The target is the iron-sulfur cluster assembly accessory protein from a Chloroflexota bacterium.

Target sequence: MPLIFTERARAALKRLLDETEHEPGQVIRMRSDVHGHYHLVLGARQEDDQAVEHEGEVVLVIKASVGAHLAEHLRGAELDILETAEGPVLDVPKVQEGR

Starting minibinder sequence: RPYPPNQAPFIQTFSTLRRLERWARAVARGELPRPGYVEFAQARTRAEAERALRRVLAILRRELGRRYELDDEVVEAEDGWFPIVLLRRRR

This is the structural model for those sequences.
Amino acid sequence: MPLIFTERARAALKRLLDETEHEPGQVIRMRSDVHGHYHLVLGARQEDDQAVEHEGEVVLVIKASVGAHLAEHLRGAELDILETAEGPVLDVPKVQEGR
Amino acid sequence: RPYPPNQAPFIQTFSTLRRLERWARAVARGELPRPGYVEFAQARTRAEAERALRRVLAILRRELGRRYELDDEVVEAEDGWFPIVLLRRRR
């Protein structure tokens, strides 16, 4: 089950990738930590990743099992990017446990 | 903790101290408009990440400490340990 991003979020991810120095082959990668919090980092696409595209270009990847688990809890709710004083963040509603 | 738990911040990743230093100097010159989060290369252990964090902080304090507050931590993720620093512009 894929994650669903708003058009604004996909466009923002594209801009972020274009505006940030990165190594060839890197895209934005959604990573989880051991406490269930997520980060957007720079990383390469892996073979089993779910990919998010903007206008035919991959802008974000996530390990497929992590993405499917999150998508089950979102139940079709769209993920959006917020601009903050510390930079862009993805607004990820907390899964019901492990806050 | 440098960020709210229900938000996934963008964290810029550096694999070498030279690239981090170059980036920090560009931020200091106003060439990169976003204050934010940085992390340094994955470490296999907490101790390695803590050592890397000290070196990262030395660079960031030297280049940006006048204009930015630095809030740091070592984070365990599914594939290793990461030193992370949040930069906030001082008023």
């Amino acid at each position: 089950m894929p994650l669903i991003f708003t058009e604004r979020a996909r466009a923002a991810l594209k801009r972020l990738l274009d505006e940030t120095e990165h190594e060839p082959g890197q895209v934005i990668r959604m990573r989880s930590d051991v406490h269930g919090h997520y980060h957007l980092v720079l990383g390469a696409r892996q073979e089993d990743d779910q990919a998010v595209e903007h206008e035919g270009e991959v802008v974000l990847v996530i390990k497929a099992s992590v993405g499917a688990h999150l998508a089950e809890h979102l139940r079709g709710a769209e993920l959006d990017i917020l601009e903050t004083a510390e930079g862009p963040v993805l607004d990820v509603p907390k899964v019901q446990e492990g806050r | 903790r440098p960020y709210p738990p229900n938000q996934a911040p963008f964290i810029q990743t550096f694999s070498t101290l030279r690239r981090l230093e170059r980036w920090a100097r560009a931020v200091a010159r106003g060439e990169l408009p976003r204050p934010g989060y940085v992390e340094f290369a994955q470490a296999r252990t907490r101790a390695e990440a803590e050592r890397a964090l000290r070196r990262v902080l030395a660079i960031l304090r030297r280049e940006l400490g006048r204009r930015y507050e630095l809030d740091d931590e070592v984070v365990e993720a599914e594939d290793g340990w990461f030193p992370i620093v949040l930069l906030r512009r001082r008023r």

All structures and binding effects described here are predicted by computation rather than measured in a laboratory.

Round 1. Is binding preserved when the binder carries N6→F, P35→H and A77→S?

Result: No, predicted binding is reduced, so the starting design remains the parent, the best design so far. F6 reaches a largely hydrophobic patch including target M30, Y38 and L70, but lacks N6's backbone hydrogen bond to target V92. S77 gives up packing against target R31 and D33. These losses may outweigh the added contact.

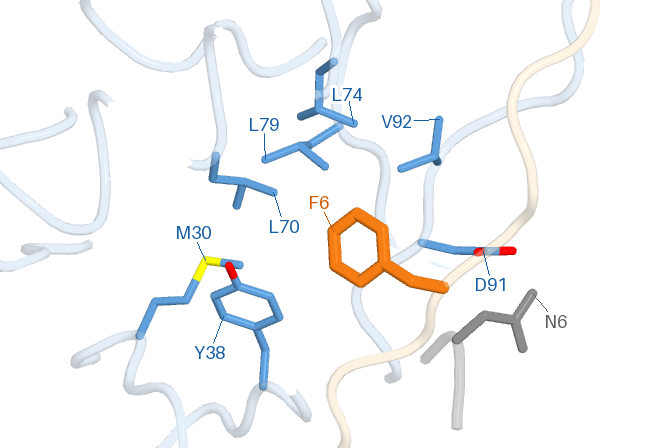
N6→F near target M30, Y38, L70 and V92, with the old side chain gray, the new one orange and target residues blue. Each close-up shows one of several predicted models, with close polar atoms joined by dashes; the discussion ignores those that don't recur across predictions.

Round 2. What do S15→I, R19→W and F82→Y mean for target engagement?

Result: Probably much weaker engagement. In the parent, R19 forms a salt bridge with target E23, which tryptophan cannot replace. The variant cannot be placed reliably on the target, so the cause is uncertain.

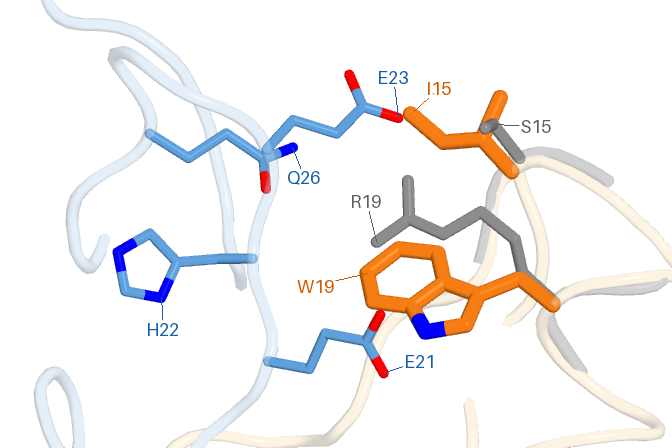
R19→W and S15→I, overlaid on the parent's pose near target E21 and E23.

Round 3. True or false: Q7→G, A8→I and I11→A would impair recognition of the target?

Result: True; predicted recognition is severely impaired. Binder position 7 loses its packing against target V89, and position 11 against target H39. The bulkier I8 touches more of the target, including M30 and V92, so extra contact there is either insufficient or itself costly.

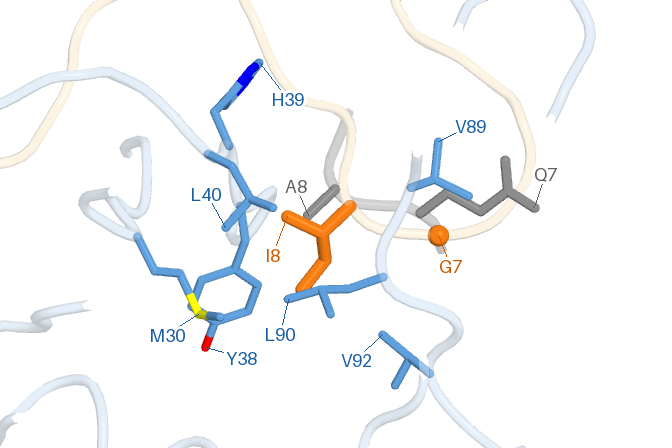
A8→I and Q7→G beside target M30, Y38, V89 and V92.

Round 4. Does the variant with Q7→I, T13→L and I84→L gain or lose affinity relative to the parent?

Result: It loses predicted affinity. I7 still rests on target V89, but L13 lacks threonine's hydroxyl, and the hydrogen bond to the backbone of target L42 disappears. Binder F10 also loses its backbone bond to target P88, suggesting a looser fit along this segment.

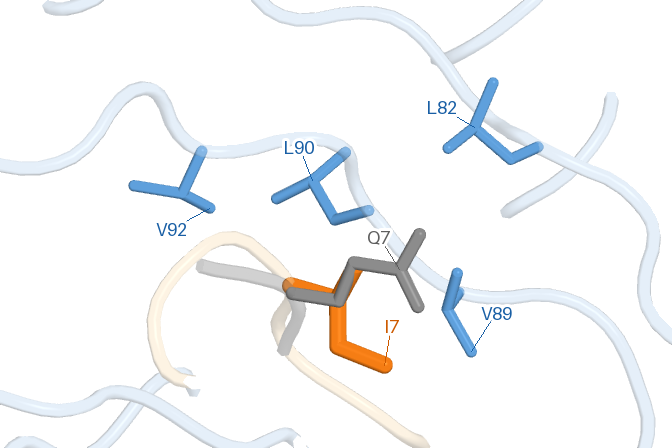
Q7→I near target L82 and V89.

Round 5. In which direction do P5→Y, I11→W and R22→D push binding?

Result: Sharply downward in the prediction. D22 removes a salt bridge with target E21 and substitutes a like charge, a plausible penalty. Y5 retains contact with target H37, and W11 keeps its contacts while adding target V41, so neither shows an obvious defect.

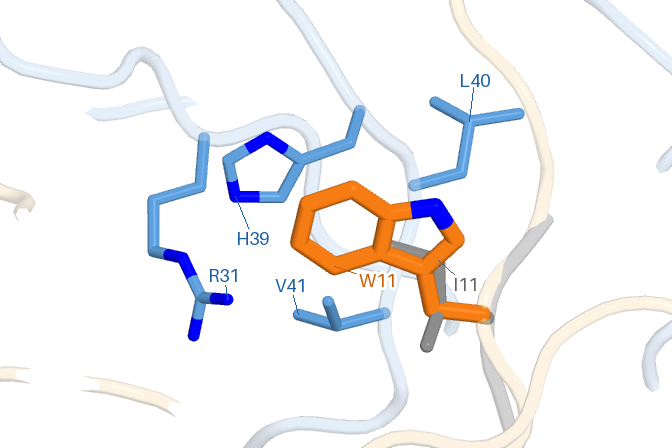
I11→W beside target H39, L40 and V41.

Round 6. Is binding preserved with R1→F, F10→R and A77→E?

Result: No, it is predicted to fall greatly. No dependable bound arrangement emerges, but the parent offers a clue: F10 sits among target L16, L40 and L42, a poor environment for charged arginine. E77 also brings bulk and charge where alanine lies against target R31 and D33.

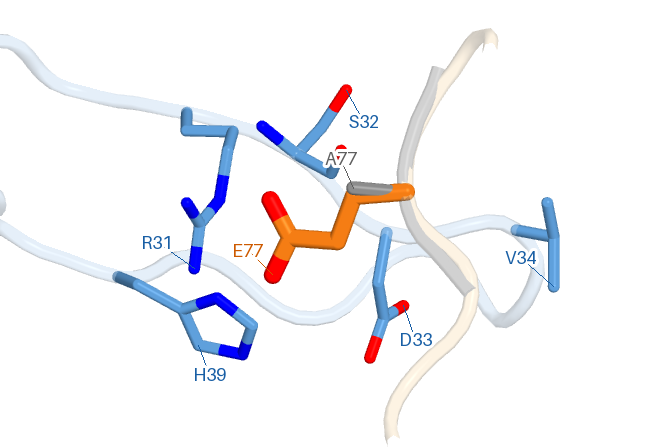
A77→E, overlaid on the parent's pose near target R31 and D33.

Round 7. What consequence do R1→M, P5→G and F82→Y have for engagement?

Result: Probably stronger engagement, and this variant becomes the parent. Binder positions 1 and 5 release target H37, while binder Y3 moves from target H39 to H73. Y82 keeps the aromatic packing against target R31, and binder E78 gains a hydrogen bond to target S32. Glycine may let the N-terminal loop settle more comfortably, though no substitution is tested alone.

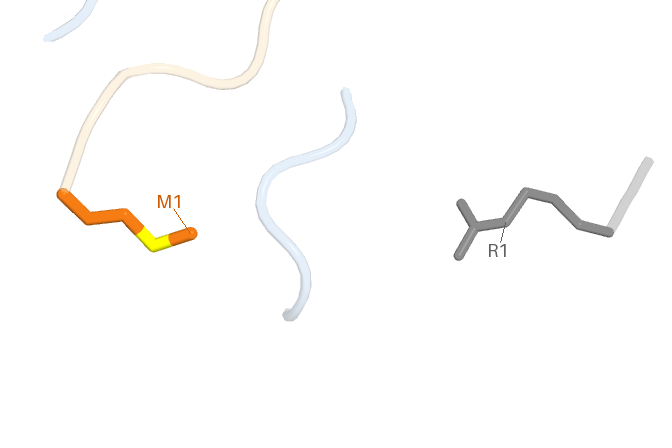
R1→M, with the old binder overlaid on the new pose and no target residue near enough to draw.

Round 8. True or false: Q7→R, P35→G and G36→F would impair recognition?

Result: False; predicted recognition improves, and all three substitutions pass into the new parent. G35 forms a backbone hydrogen bond with target A85, perhaps because glycine offers the flexibility and amide hydrogen that proline lacks. R7 still lies against target V89, and F36 only grazes target E86. Binder N6 gains contact with target H37, and binder R88 a salt bridge with target E86. The credit belongs to the set.

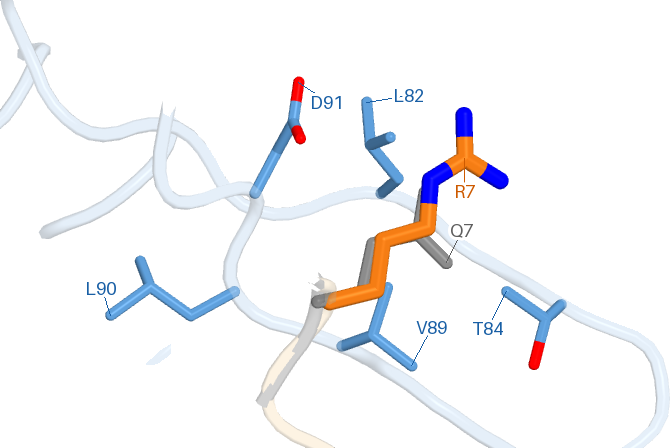
Q7→R near target L82, V89 and D91.

Round 9. Is affinity gained or lost with Y3→F, N6→G and A26→R?

Result: Neither; computed affinity is about the same, and the parent stays. F3 adds contact with target L70, and R26 pairs with target E21. G6 keeps the backbone bond to target V92 but loses asparagine's contacts with target H37 and Y38. Gains and losses may cancel.

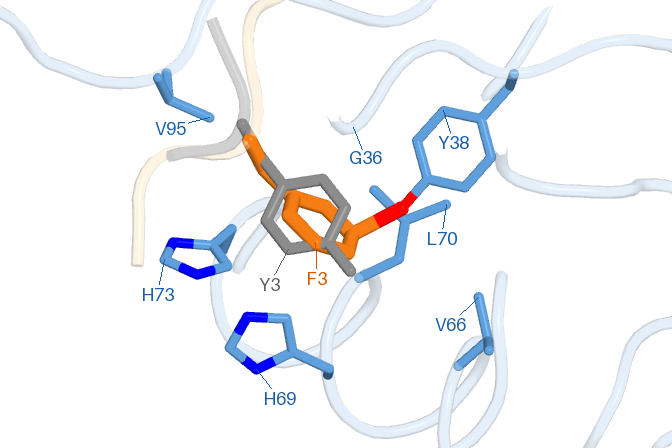
Y3→F among target Y38, H69, L70 and H73.

Round 10. Which way do R29→A, R44→P and L70→F move binding?

Result: Downward, according to the prediction. None of these binder positions holds a steady target contact before or after, so direct contacts do not explain it. The effect may be indirect, as binder G35 and E78 lose backbone bonds to target A85 and S32.

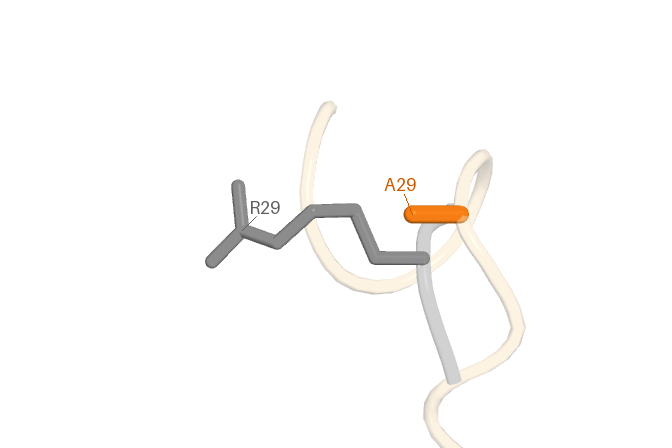
R29→A, with no target residue close enough to show.

Round 11. Does binding hold up with M1→R, P9→V and F10→Y?

Result: No, modelled binding is much reduced. Y10 keeps target L16 and L40 and reaches I28, but no longer packs against T20, L42 or P88. Nearby, binder T13 loses its hold on target L42, while V9 retains the backbone bond to target L40. Tyrosine's hydroxyl may suit this leucine-lined site poorly.

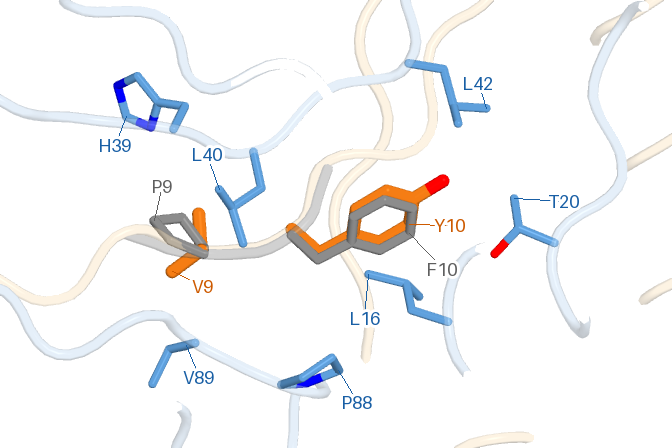
F10→Y and P9→V beside target L16, L40, L42 and V89.

Round 12. How should A8→I, I11→M and F36→L affect engagement?

Result: Far weaker engagement is expected. I8 extends its packing to target L40, L90 and V92, and L36 engages target E86. However, M11 loses target V41, and binder G35 loses its bond to target A85. A branched side chain at position 8 may crowd the paired strands.

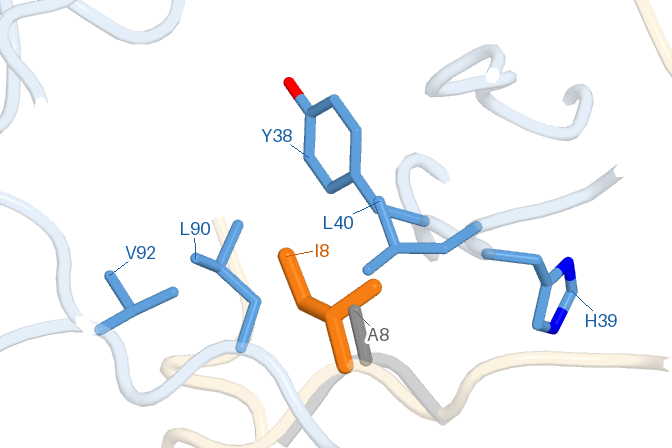
A8→I among target Y38, H39, L40, L90 and V92.

Round 13. True or false: A8→P, E76→Q and R88→Q would impair recognition?

Result: True, and by a wide predicted margin. P8 retains a backbone bond to target L90 but leaves target H39, and proline is generally ill suited to strand pairing. Q88 forfeits the salt bridge with target E86. Q76 preserves the contacts with target V34, making it a less likely cause.

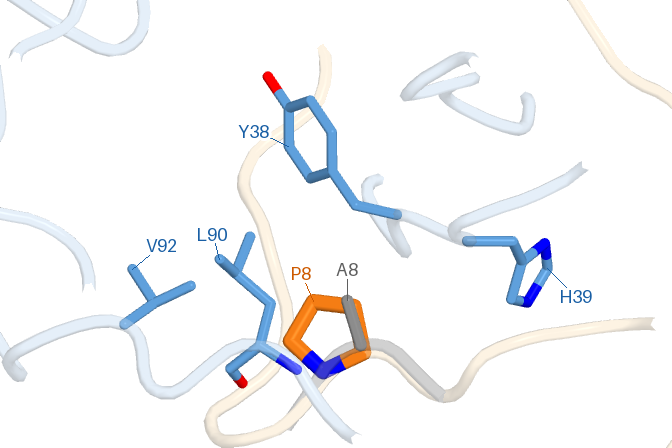
A8→P near target Y38, H39, L90 and V92.

Round 14. Does the variant with A8→I, E78→Y and D79→W gain or lose affinity?

Result: It loses a great deal of predicted affinity. Y78 trades hydrogen bonds with target S32 for contacts with target D33 and V34. I8 again touches more residues, yet binder F10 and T13 lose contacts with target L42. Bulk at position 8 may disturb the neighbouring segment.

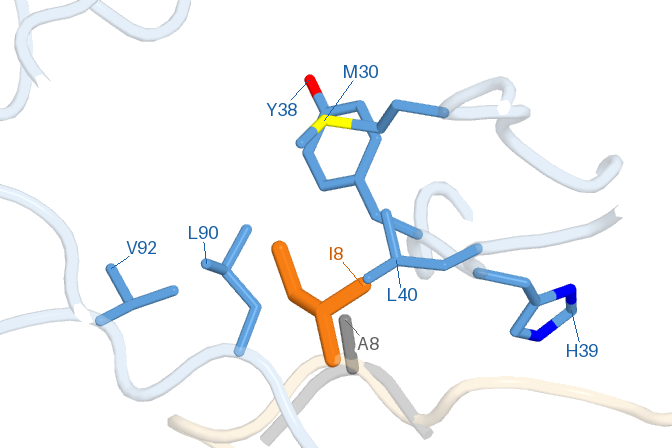
A8→I beside target M30, Y38, L40 and L90.

Round 15. In which direction do A8→V, R22→S and R34→H send binding?

Result: Steeply downward, as modelled. The binder shifts on the target, and its F10 loses the backbone bond to target P88. S22 drops the salt bridge with target E21, whereas H34 stays against target A85. V8 adds packing against target L40 and L90, but even valine may be too large here.

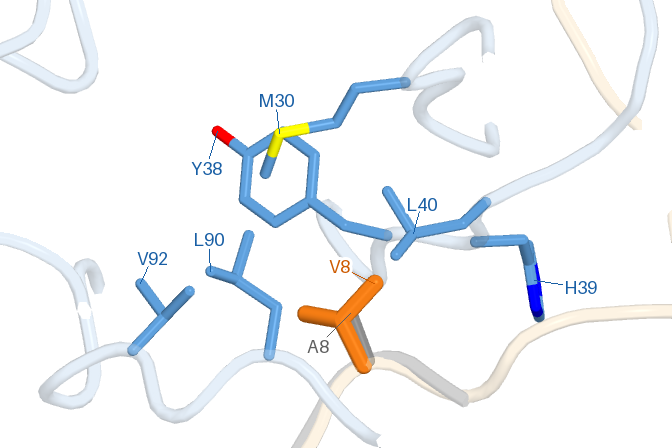
A8→V among target Y38, H39, L40 and L90.

Round 16. Is binding maintained with R7→P, G35→E and E76→R?

Result: No, a large reduction is predicted. P7 and R76 still touch target V89 and V34, respectively. However, binder positions 6, 35 and 76 lose their backbone bonds to target V92, A85 and V34, suggesting that side-chain packing cannot stand in for backbone pairing.

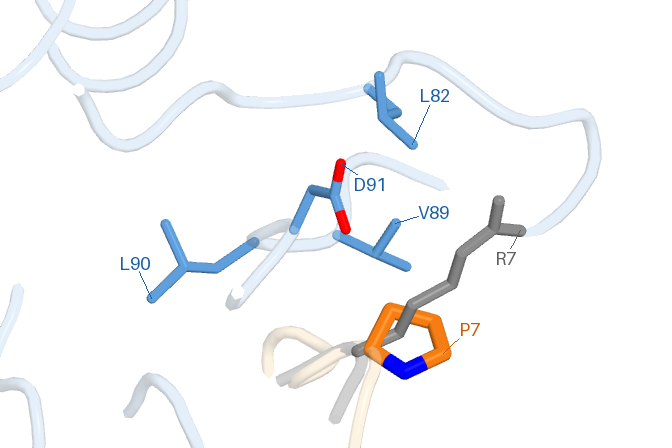
R7→P near target V89, L90 and D91.

Round 17. What happens to engagement with F10→L, E78→N and D79→N?

Result: It is expected to weaken greatly. The variant's placement is too uncertain to read new contacts. Leucine may underfill the hydrophobic site that F10 occupies, and the parent's hydrogen bonds from E78 to target S32 may also be at risk.

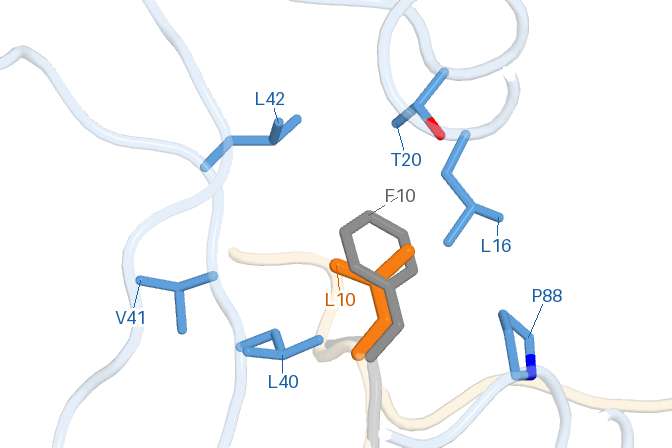
F10→L near target L16, T20, L40 and L42.

Round 18. True or false: P4→G, R7→I and G35→R would impair recognition?

Result: True; computed recognition is far poorer. I7 maintains contact with target V89, and position 4 remains peripheral. R35 leans on target E86 instead of bonding to A85, and binder F10 loses its bond to target P88. Weakened backbone pairing is again a plausible cause.

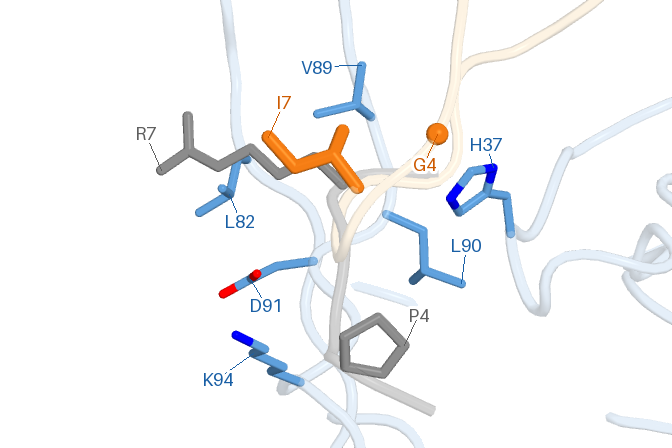
R7→I and P4→G near target H37, V89 and K94.

Round 19. Compared with the parent, is affinity gained or lost with A8→W, G35→Y and I84→E?

Result: Much predicted affinity is lost, despite a new salt bridge from E84 to target R31. W8 contacts target H37 and leaves H39, while neighbouring binder P9 loses its backbone bond to target L40, as if the large ring pries the strands apart. Y35 also gives up the bond to target A85.

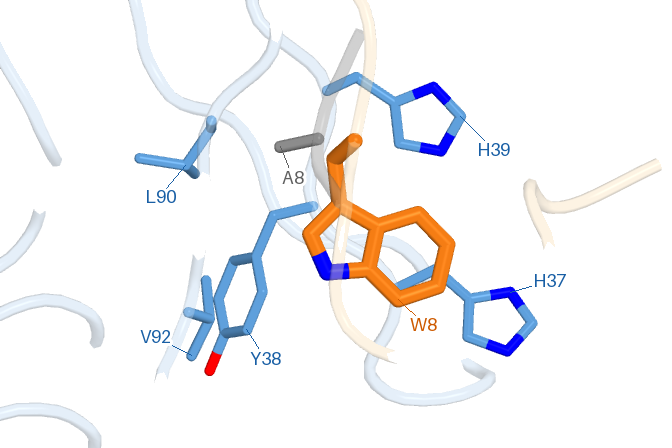
A8→W beside target H37, Y38, H39 and L90.

The best design overall comes from round 8 and carries R1→M, P5→G, Q7→R, P35→G, G36→F and F82→Y.

Final sequence: MPYPGNRAPFIQTFSTLRRLERWARAVARGELPRGFYVEFAQARTRAEAERALRRVLAILRRELGRRYELDDEVVEAEDGWYPIVLLRRRR

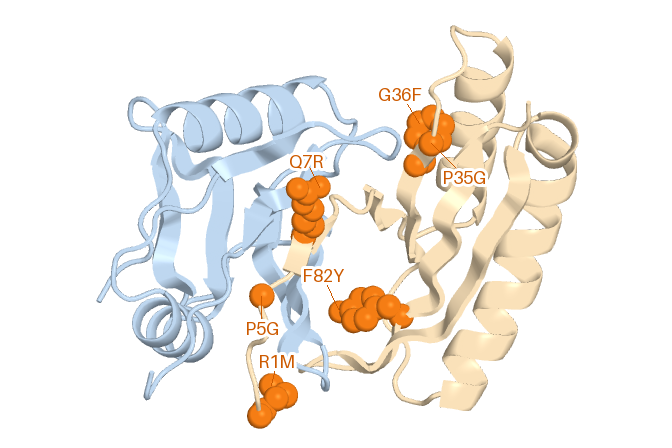
The final complex, with the target pale blue, the binder pale orange and side chains that differ from the start shown as orange spheres.

The predictions favor a binder whose residues 6 to 11 pair through their backbone with target L40, P88, L90 and V92. Because substitutions always come in groups, the preferences at single positions are inferences. Position 8 appears to need a small alanine against target Y38 and H39, position 10 a phenylalanine among target L16, L40 and L42, and position 11 an isoleucine over target H39 and V41. Threonine at 13 adds a hydrogen bond to target L42.

Around that core, the favored design uses glycine at 35 to bond with target A85, glutamates at 76 and 78 to pair with target V34 and S32, and an aromatic ring at 82 against target R31. Charges are complementary: binder R19 and R22 meet target E21, binder R88 meets target E86, and binder E39 meets target R31. The predictions argue against enlarging position 8, placing proline at 7 or 8, replacing binder F10 or G35, removing these salt bridges, or adding side-chain contact at the expense of backbone hydrogen bonds.